Study questions on a small helical binder and the LIM zinc-binding domain

The most distinctive residue of this site is an arginine near the end of a target loop, a long, positively charged side chain that the starting binder meets with acidic residues from its second helix. The target is a LIM zinc-binding domain-containing protein from Rhabditomorpha; LIM domains are small folds held together by bound zinc. The binder is an 84-residue minibinder that lays its second and third helices, and the loop between them, against the target. Structures and outcomes alike are computed: every effect on binding described here comes from a model's prediction, not from a laboratory test. Each step below changes the parent, meaning the best design so far, and a reader can guess the result before reading the answer.

Target sequence: MPPAEKCALCVKNVYRAEQFQCFGLLYHVNCFRCAECKQALRVEKANRSKTGELYCKVHFKLLEERQKRKMEEEENNNNCTIPAQIIIEP
Starting binder, the first parent: MPPEEVLKELEDYYEKLKKKYGKILKDEDDKKELLEMGEQLLKNAKEAVKEEPDYLPEIKEYFKKNIDIAVDIVVETYKKKQNN

The predicted pose of the binder on its target:
Amino acid sequence: MPPAEKCALCVKNVYRAEQFQCFGLLYHVNCFRCAECKQALRVEKANRSKTGELYCKVHFKLLEERQKRKMEEEENNNNCTIPAQIIIEP
Amino acid sequence: MPPEEVLKELEDYYEKLKKKYGKILKDEDDKKELLEMGEQLLKNAKEAVKEEPDYLPEIKEYFKKNIDIAVDIVVETYKKKQNN
């Protein structure tokens, strides 16, 4: 078998003649797609998440907005979940 | 088939694809995408021919398969733009 590295997305072998390099990582060209909509990505417009998935600009913004909403919801829940305040009010 | 003939075959295959799709793809970003993917694939395949000469049939097969995928990806994106 020819020498191979692992694709950063599918974790399967990506042989030298298949390798596409971006973000300092190796990919199959067919794996270089948005994780949400599966649209092929341009190198200059691809966005890599903390978990290593790739997104187009649109879905990367949506991912960031979802993460911001989760943080805001957790902050609001912490403000609303102070049981001592409830107990004091007879 | 000797390595130099394989290198020429890889180059000829890529050049034929560039000519065919260079006339069809009118969007500069689509042309750039094909060139970026294609140039890397060709460079890596040529290095593989030199470094791994025992695998010449596999190198040719993988290159042609992946360059065809790269073209399909770019053409798919182009068609979506034409339908908007």

The arginine is target Arg42. At the start, binder Asp30 forms a salt bridge with it, while Asp29 and Glu33 pack against it. A second target arginine, Arg16, lies further along the same binder helix.

Q: Tyr62 sits on helix 3 of the binder. What does Tyr62→Arg do?

A: It is far less likely to bind, by the model, so the parent stays. Tyr62 packs against target Tyr15 and Glu18, and the model finds no reliable placement for the arginine variant. A charged side chain could in principle suit Glu18, but it gives up the aromatic ring beside Tyr15, which may be the greater loss.

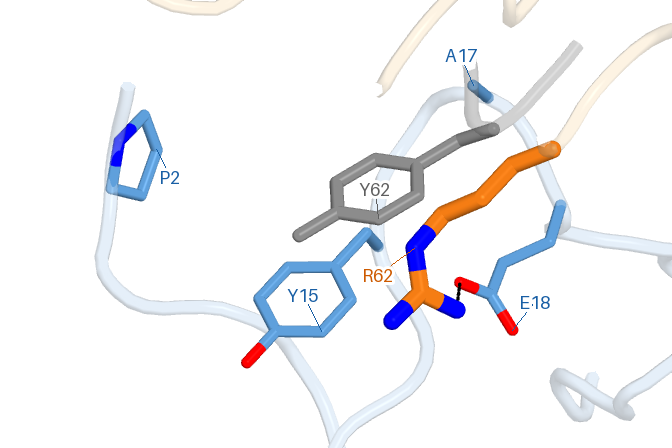
Tyr62→Arg, with the old side chain gray, the new one orange, and target residues Pro2, Tyr15, Ala17 and Glu18 blue. Dashes in these pictures mark polar contacts in a single prediction; the description keeps to bonds found in a majority of the models.

Q: Helix 2 takes three changes at once: Glu36→Ala + Gln40→Asp + Ala45→Tyr. How does the design fare?

A: It is far inferior by the score, and the parent is kept. Glu36 packs on target Val43; Gln40 packs on Phe20 and hydrogen-bonds to the backbone of Gln21; Ala45 only grazes Ala17. No dependable pose emerges to show what replaces these contacts. One plausible cost is aspartate's charge beside the aromatic Phe20, but the step cannot divide the blame.

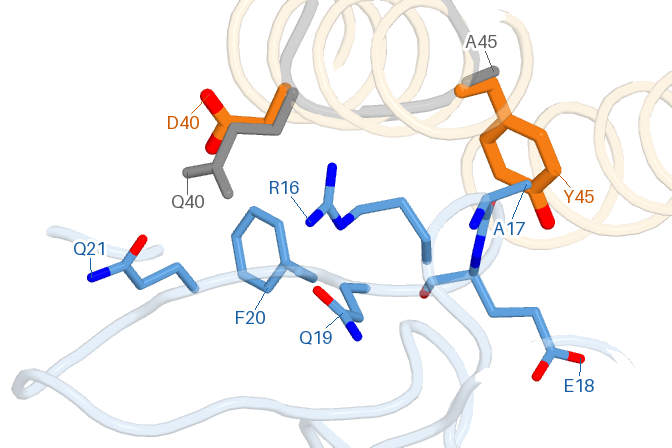
Gln40→Asp and Ala45→Tyr, shown near target residues Arg16, Ala17, Glu18, Gln19, Phe20 and Gln21.

Q: Asn44→Arg + Glu52→Val + Glu76→Gln touches helix 2, the loop after it and helix 3. What is the result?

A: The variant is much less likely to bind, by the model, and the parent stands. Asn44 packs on target Arg16 and hydrogen-bonds to the backbone of Gln19, Glu52 packs on Pro3, and Glu76 is only marginally near Arg33. The new interface cannot be read with confidence. Arginine at 44 would put like charge near Arg16, a likely but unisolated problem.

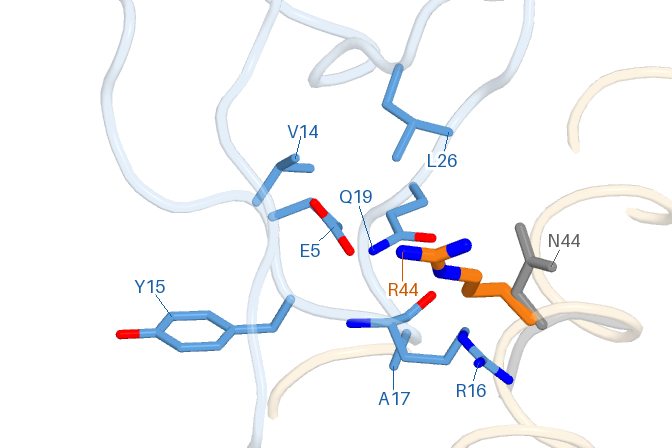
Asn44→Arg, shown near target residues Glu5, Val14, Tyr15, Arg16, Ala17, Gln19 and Leu26.

Q: What follows from Asp29→Tyr + Glu33→Lys + Glu51→Ile, all on helix 2?

A: By the score this is inferior by a wide margin, so nothing is carried forward. Asp29 and Glu33 pack on target Arg42, and Glu51 forms a salt bridge with Arg16. The prediction offers no trustworthy view of their replacements. Together the changes strip negative charge facing two arginines, and Lys33 adds positive charge, which probably hurts; the share of each is unknown.

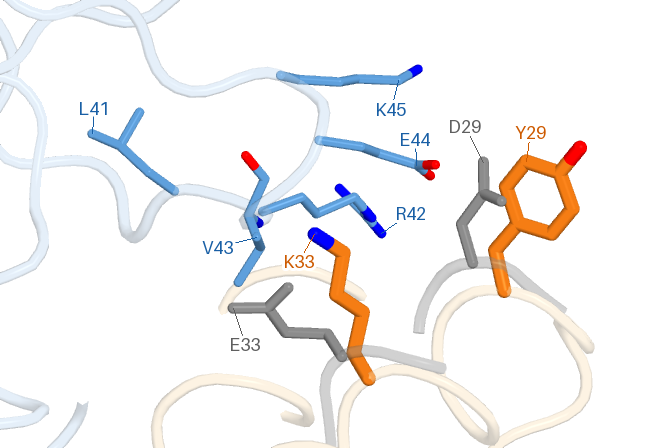
Glu33→Lys and Asp29→Tyr, shown near target residues Leu41, Arg42, Val43, Glu44 and Lys45.

Q: Met37→Lys + Glu47→Val + Glu52→Arg alters two helix 2 positions and one in the loop. Does the design hold up?

A: It is far less likely to bind, by the model; the parent remains. Met37 packs on target Phe20 and Val29, Glu47 forms a salt bridge with Arg16, and Glu52 packs on Pro3. The variant's own contacts stay unresolved. A charged lysine is a poor match for the nonpolar Phe20 and Val29, though losing Glu47's charge may matter as much.

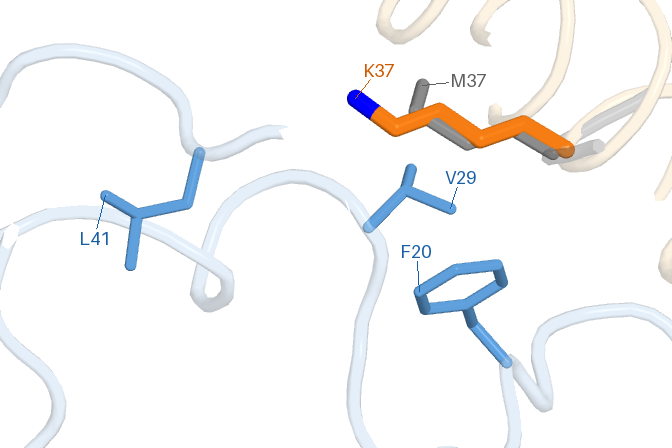
Met37→Lys, shown near target residues Phe20, Val29 and Leu41.

Q: Asp30→Gln + Glu36→Val lie on helix 2, and Asn66→Leu on helix 3. What happens when they come together?

A: The result is greatly inferior by the score, and the parent is unchanged. Asp30 has a salt bridge with target Arg42, Glu36 packs on Val43, and Asn66 both packs on and hydrogen-bonds to Glu18. The model does not commit to a pose for the variant. Glutamine cannot keep the salt bridge and leucine cannot keep the hydrogen bond, so either loss could contribute.

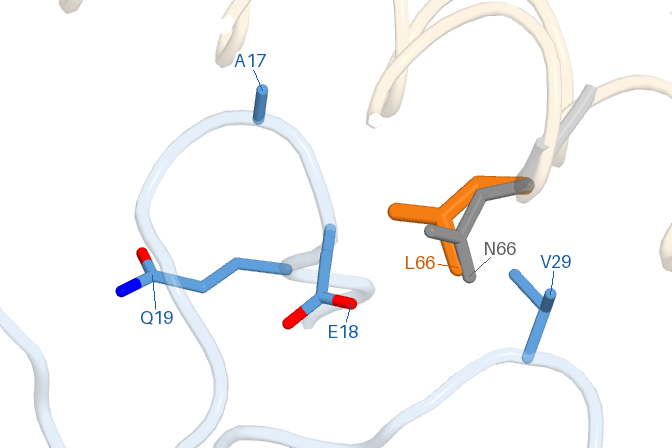
Asn66→Leu, shown near target residues Ala17, Glu18, Gln19 and Val29.

Q: Ile73 lies on helix 3. What does Ile73→Asn do by itself?

A: It is far less likely to bind, by the model, and the parent stays. Ile73 packs on target Arg33 and Ala40, and no clear arrangement appears for asparagine. The polar side chain probably gives up nonpolar packing at this spot, and here no other change shares the blame.

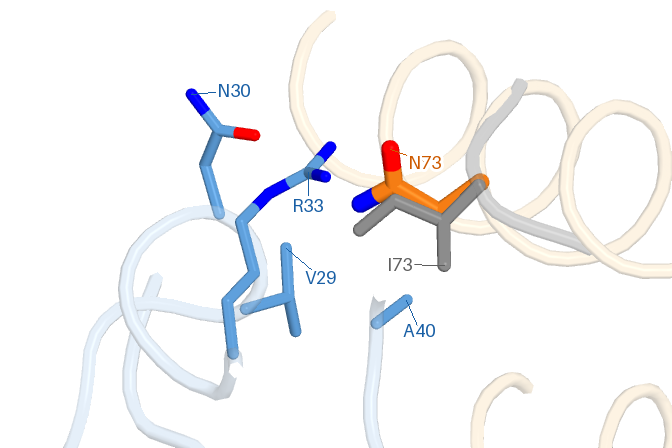
Ile73→Asn, shown near target residues Val29, Asn30, Arg33 and Ala40.

Q: Glu47, on helix 2, becomes the large aromatic Trp in Glu47→Trp. What is the effect?

A: The change is inferior by the score, and by a large margin, so the parent is retained. Glu47 forms a salt bridge with target Arg16; the tryptophan's position is not predicted with confidence. Without a negative charge, tryptophan cannot replace that salt bridge, and its bulk may add to the trouble.

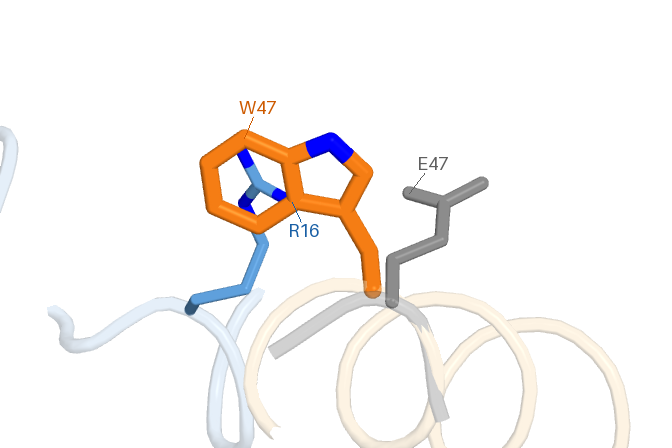
Glu47→Trp, shown near target residue Arg16.

Q: Glu33→Ser + Glu36→Gln on helix 2 join Glu52→Leu in the loop. Where does this leave the design?

A: It is superior by the score and becomes the new parent. Ser33 now scarcely reaches target Arg42, and Asp29 no longer packs there. Gln36, however, packs on Phe20, Arg42 and Val43 and hydrogen-bonds to Glu44 and to the backbone of Val43. Leu52 still packs on Pro3, and Thr77 gains a hydrogen bond to the backbone of Ala40. The neutral glutamine may sit more easily beside Glu44, but credit belongs to the group.

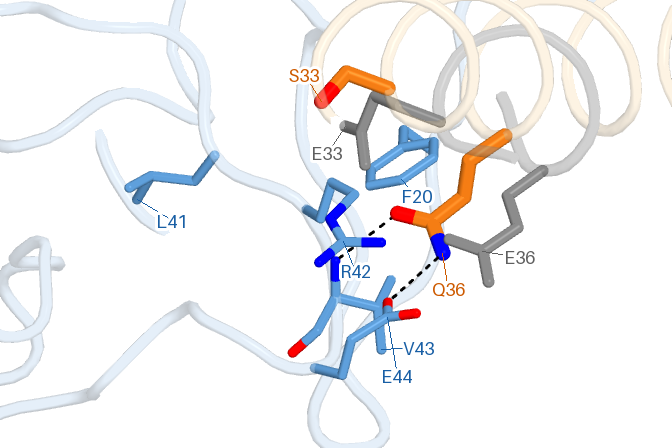
Glu36→Gln and Glu33→Ser, shown near target residues Phe20, Leu41, Arg42, Val43 and Glu44.

Q: From this new parent, Asn44→Ser shortens a polar side chain on helix 2. What comes of it?

A: The variant is far less likely to bind, by the model, so the parent holds. Asn44 packs on target Arg16 and hydrogen-bonds to the backbone of Gln19. No pose can be relied on for the serine. Serine is polar too, but it is smaller and may not reach the same partners.

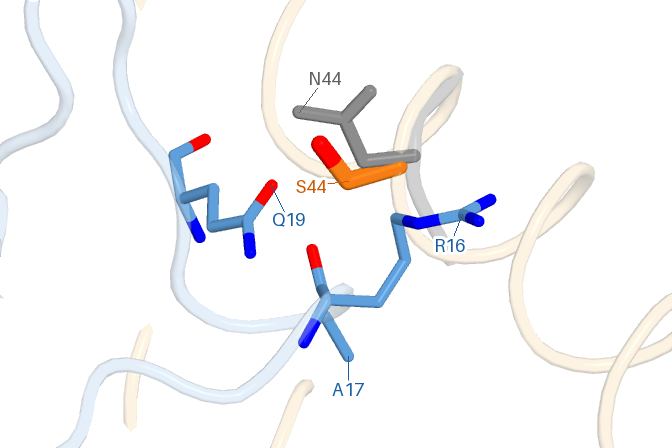
Asn44→Ser, shown near target residues Arg16, Ala17 and Gln19.

Q: Glu51→Gln, near the end of helix 2, keeps nearly the same size but removes the charge. Does that matter?

A: By the score it is far inferior, and the parent is kept. Glu51 forms a salt bridge with target Arg16, which neutral glutamine cannot do. The variant's pose is uncertain, but since shape barely changes, the lost charge is the likeliest reason.

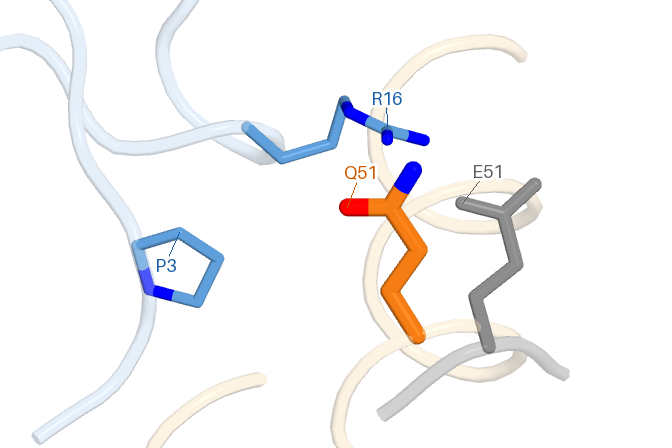
Glu51→Gln, shown near target residues Pro3 and Arg16.

Q: Ser33→Thr adds one methyl group on helix 2. How does it compare?

A: It is more likely to bind, by the model, and is the new parent. Where Ser33 hardly meets target Arg42, Thr33 packs on Arg42 and Ala40 and hydrogen-bonds to Arg42. The backbone of Asp29 also hydrogen-bonds to Arg42, and Lys32's like charge is no longer close to it, though Asn66 stops packing on Val29. The extra methyl probably helps threonine pack while its hydroxyl keeps it polar.

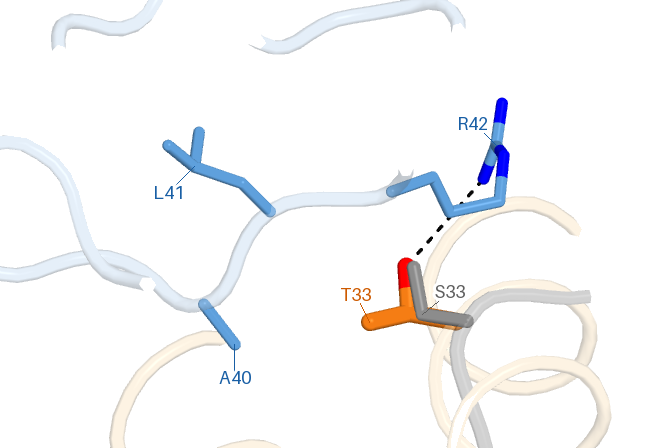
Ser33→Thr, shown near target residues Ala40, Leu41 and Arg42.

Q: Leu17→Lys on helix 1, Gln36→Glu on helix 2 and Ile73→Leu on helix 3 are made together. What do they do?

A: The variant is inferior by the score, plainly though not drastically, and the parent stays. Position 17 has no steady target contact before or after. Glu36 keeps its packing and its bond to the backbone of Val43 but loses the hydrogen bond to target Glu44, perhaps because two acids repel. Leu73 packs on Ala40 but no longer on Arg33, and Tyr55 loses its hydrogen bond to the backbone of Met1. No one change can be singled out.

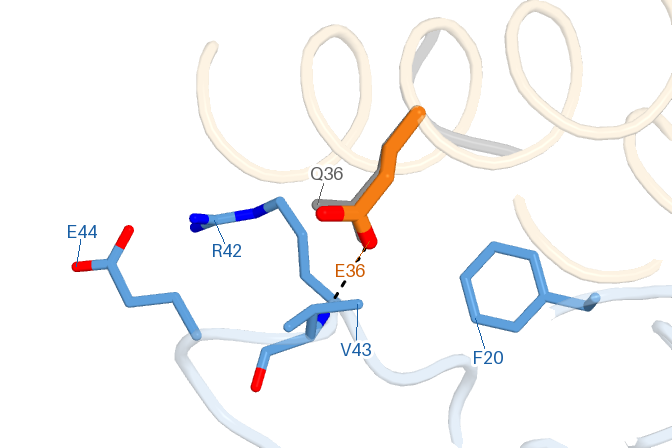
Gln36→Glu, shown near target residues Phe20, Arg42, Val43 and Glu44.

Q: Ile59→Thr swaps a nonpolar side chain for a polar one on helix 3. What is its outcome?

A: This one is superior by the score and becomes the parent. Position 59 only brushes target Ala17, before and after. Elsewhere, Tyr55 now packs on Pro3. These contacts do not really explain the gain; a polar residue may simply suit so lightly used a position.

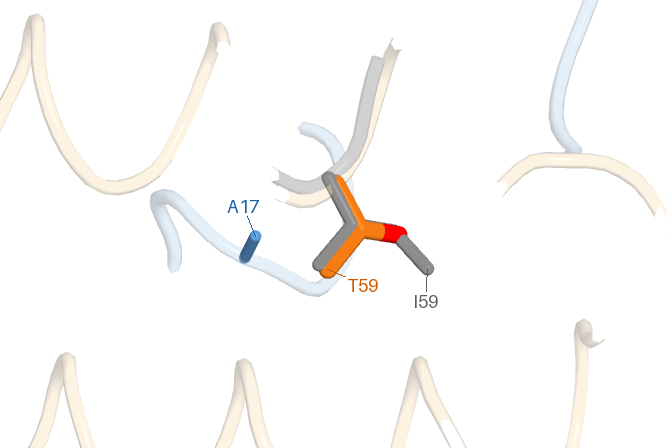
Ile59→Thr, shown near target residue Ala17.

Q: Ala48→Val enlarges a small side chain on helix 2. What does the model make of it?

A: It is far less likely to bind, and the parent is unchanged. Val48 still packs on target Arg16, as Ala48 does, but Ala45 loses its packing on Ala17 and Tyr55 its packing on Pro3. The added bulk may disturb a close fit nearby.

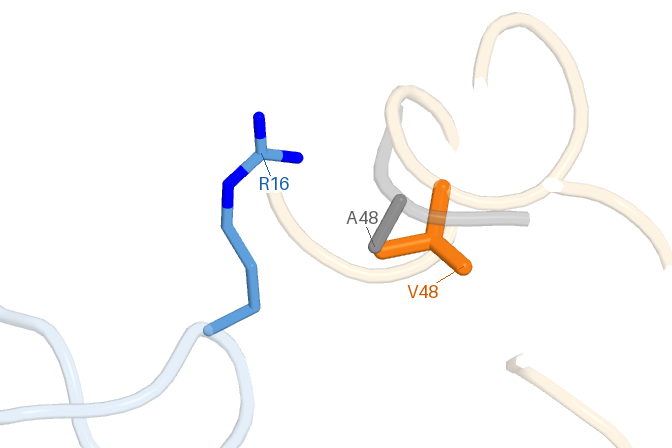
Ala48→Val, shown near target residue Arg16.

Q: Ile73→Tyr returns to helix 3 with a large aromatic side chain. How does it do?

A: Far inferior by the score, it leaves the parent in place. Ile73 packs on target Arg33 and Ala40, and the tyrosine has no placement worth trusting. Its ring is bigger and carries a polar hydroxyl, so it may not fit where isoleucine does.

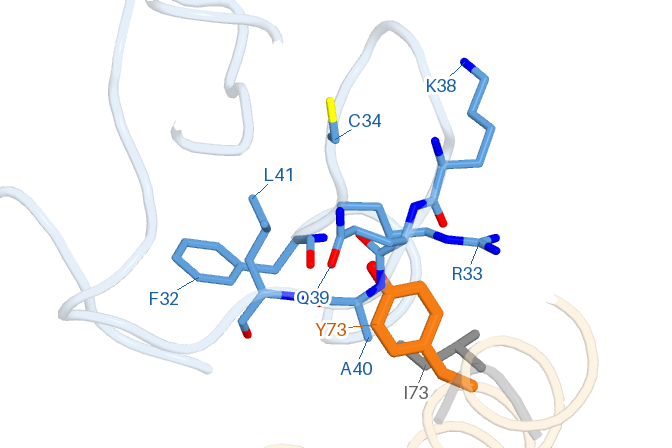
Ile73→Tyr, shown near target residues Phe32, Arg33, Cys34, Lys38, Gln39, Ala40 and Leu41.

Q: What does Ala45→Val do on helix 2?

A: It is about as likely to bind as the parent, by the model, so the parent stays. Valine packs on target Ala17 just as alanine does, and Asn66 regains packing on Val29. Both side chains are small and nonpolar, which fits the even result.

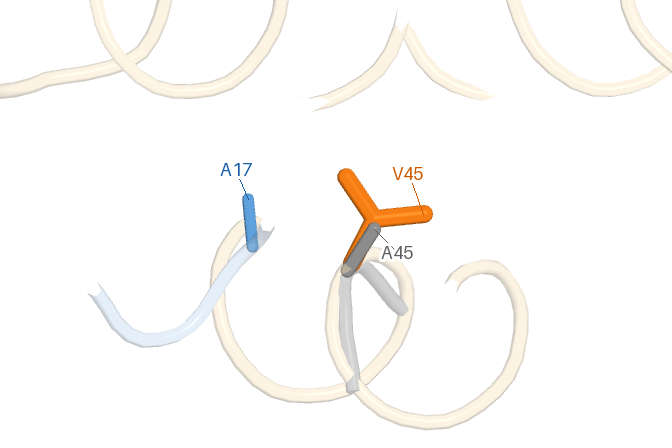
Ala45→Val, shown near target residue Ala17.

Q: Phe63→Ala removes an aromatic ring from helix 3. Is anything lost?

A: By the score the two are level, and the parent is kept. Position 63 makes only slight contact with target Ala17 either way, though Ala45 stops packing there. With so little contact at stake, the ring seems to add little to the interface.

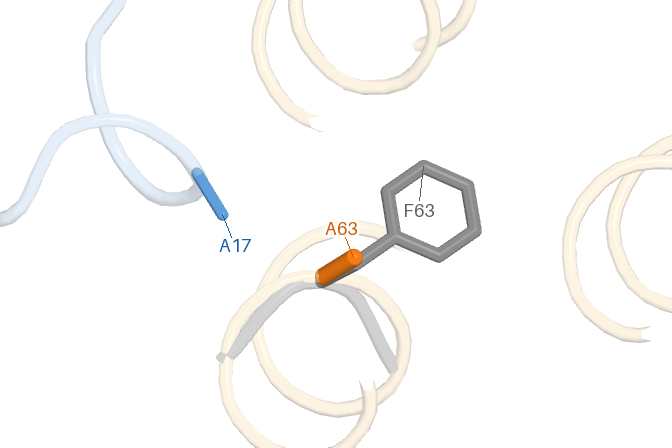
Phe63→Ala, shown near target residue Ala17.

The best design overall is therefore the parent that carries Ile59→Thr. Compared with the start it holds Glu33→Thr + Glu36→Gln + Glu52→Leu + Ile59→Thr, and it is far more likely to bind, by the model.

Final binder: MPPEEVLKELEDYYEKLKKKYGKILKDEDDKKTLLQMGEQLLKNAKEAVKELPDYLPETKEYFKKNIDIAVDIVVETYKKKQNN

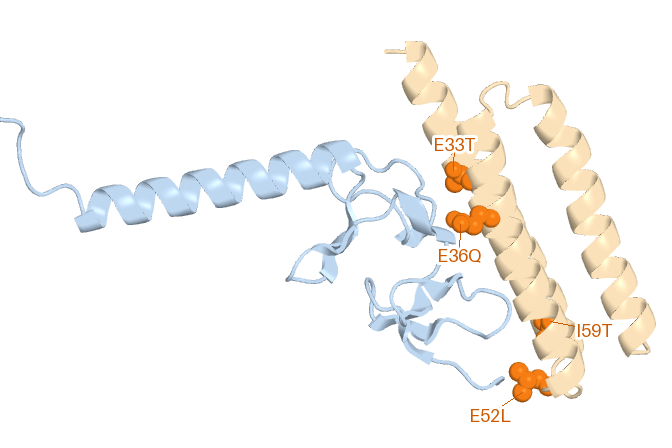
The whole final complex, with the target pale blue, the binder pale orange, and the side chains that differ from the start as orange spheres.

What does this target want from a binder? Around target Arg42, the predictions favor a mix of charge and neutral polarity. Asp29 forms salt bridges with Arg42 and Lys45 in the final model, threonine at 33 does better than serine, and glutamine at 36 spans Phe20, Arg42, Val43 and Glu44. Lysine at 33, and alanine, valine or glutamate at 36, appear only in weaker designs, but always alongside other changes.

Around target Arg16, the predictions favor keeping acids at both 47 and 51: tryptophan at the first and glutamine at the second each fare far worse alone. Asn44 is best kept, since even serine is a poor substitute, and position 48 is best left small.

On helix 3, they favor tyrosine at 62 and isoleucine at 73. Asparagine and tyrosine both fail alone at 73, and leucine there belongs to a weaker group. Met37 against Phe20 and Val29, Gln40 at the backbone of Gln21, and Asn66 at Glu18 look worth keeping, although they are changed only in company. Leucine at 52 arrives with a winning group, while valine and arginine there sit in losing ones, so its own value is open.

The edges are more forgiving. Position 45 accepts valine, position 63 accepts alanine, and threonine at 59 helps for reasons the contacts leave unclear. What the predictions advise against is removing acids that face Arg16, adding bulk at 48, or placing polar or oversized side chains at 73.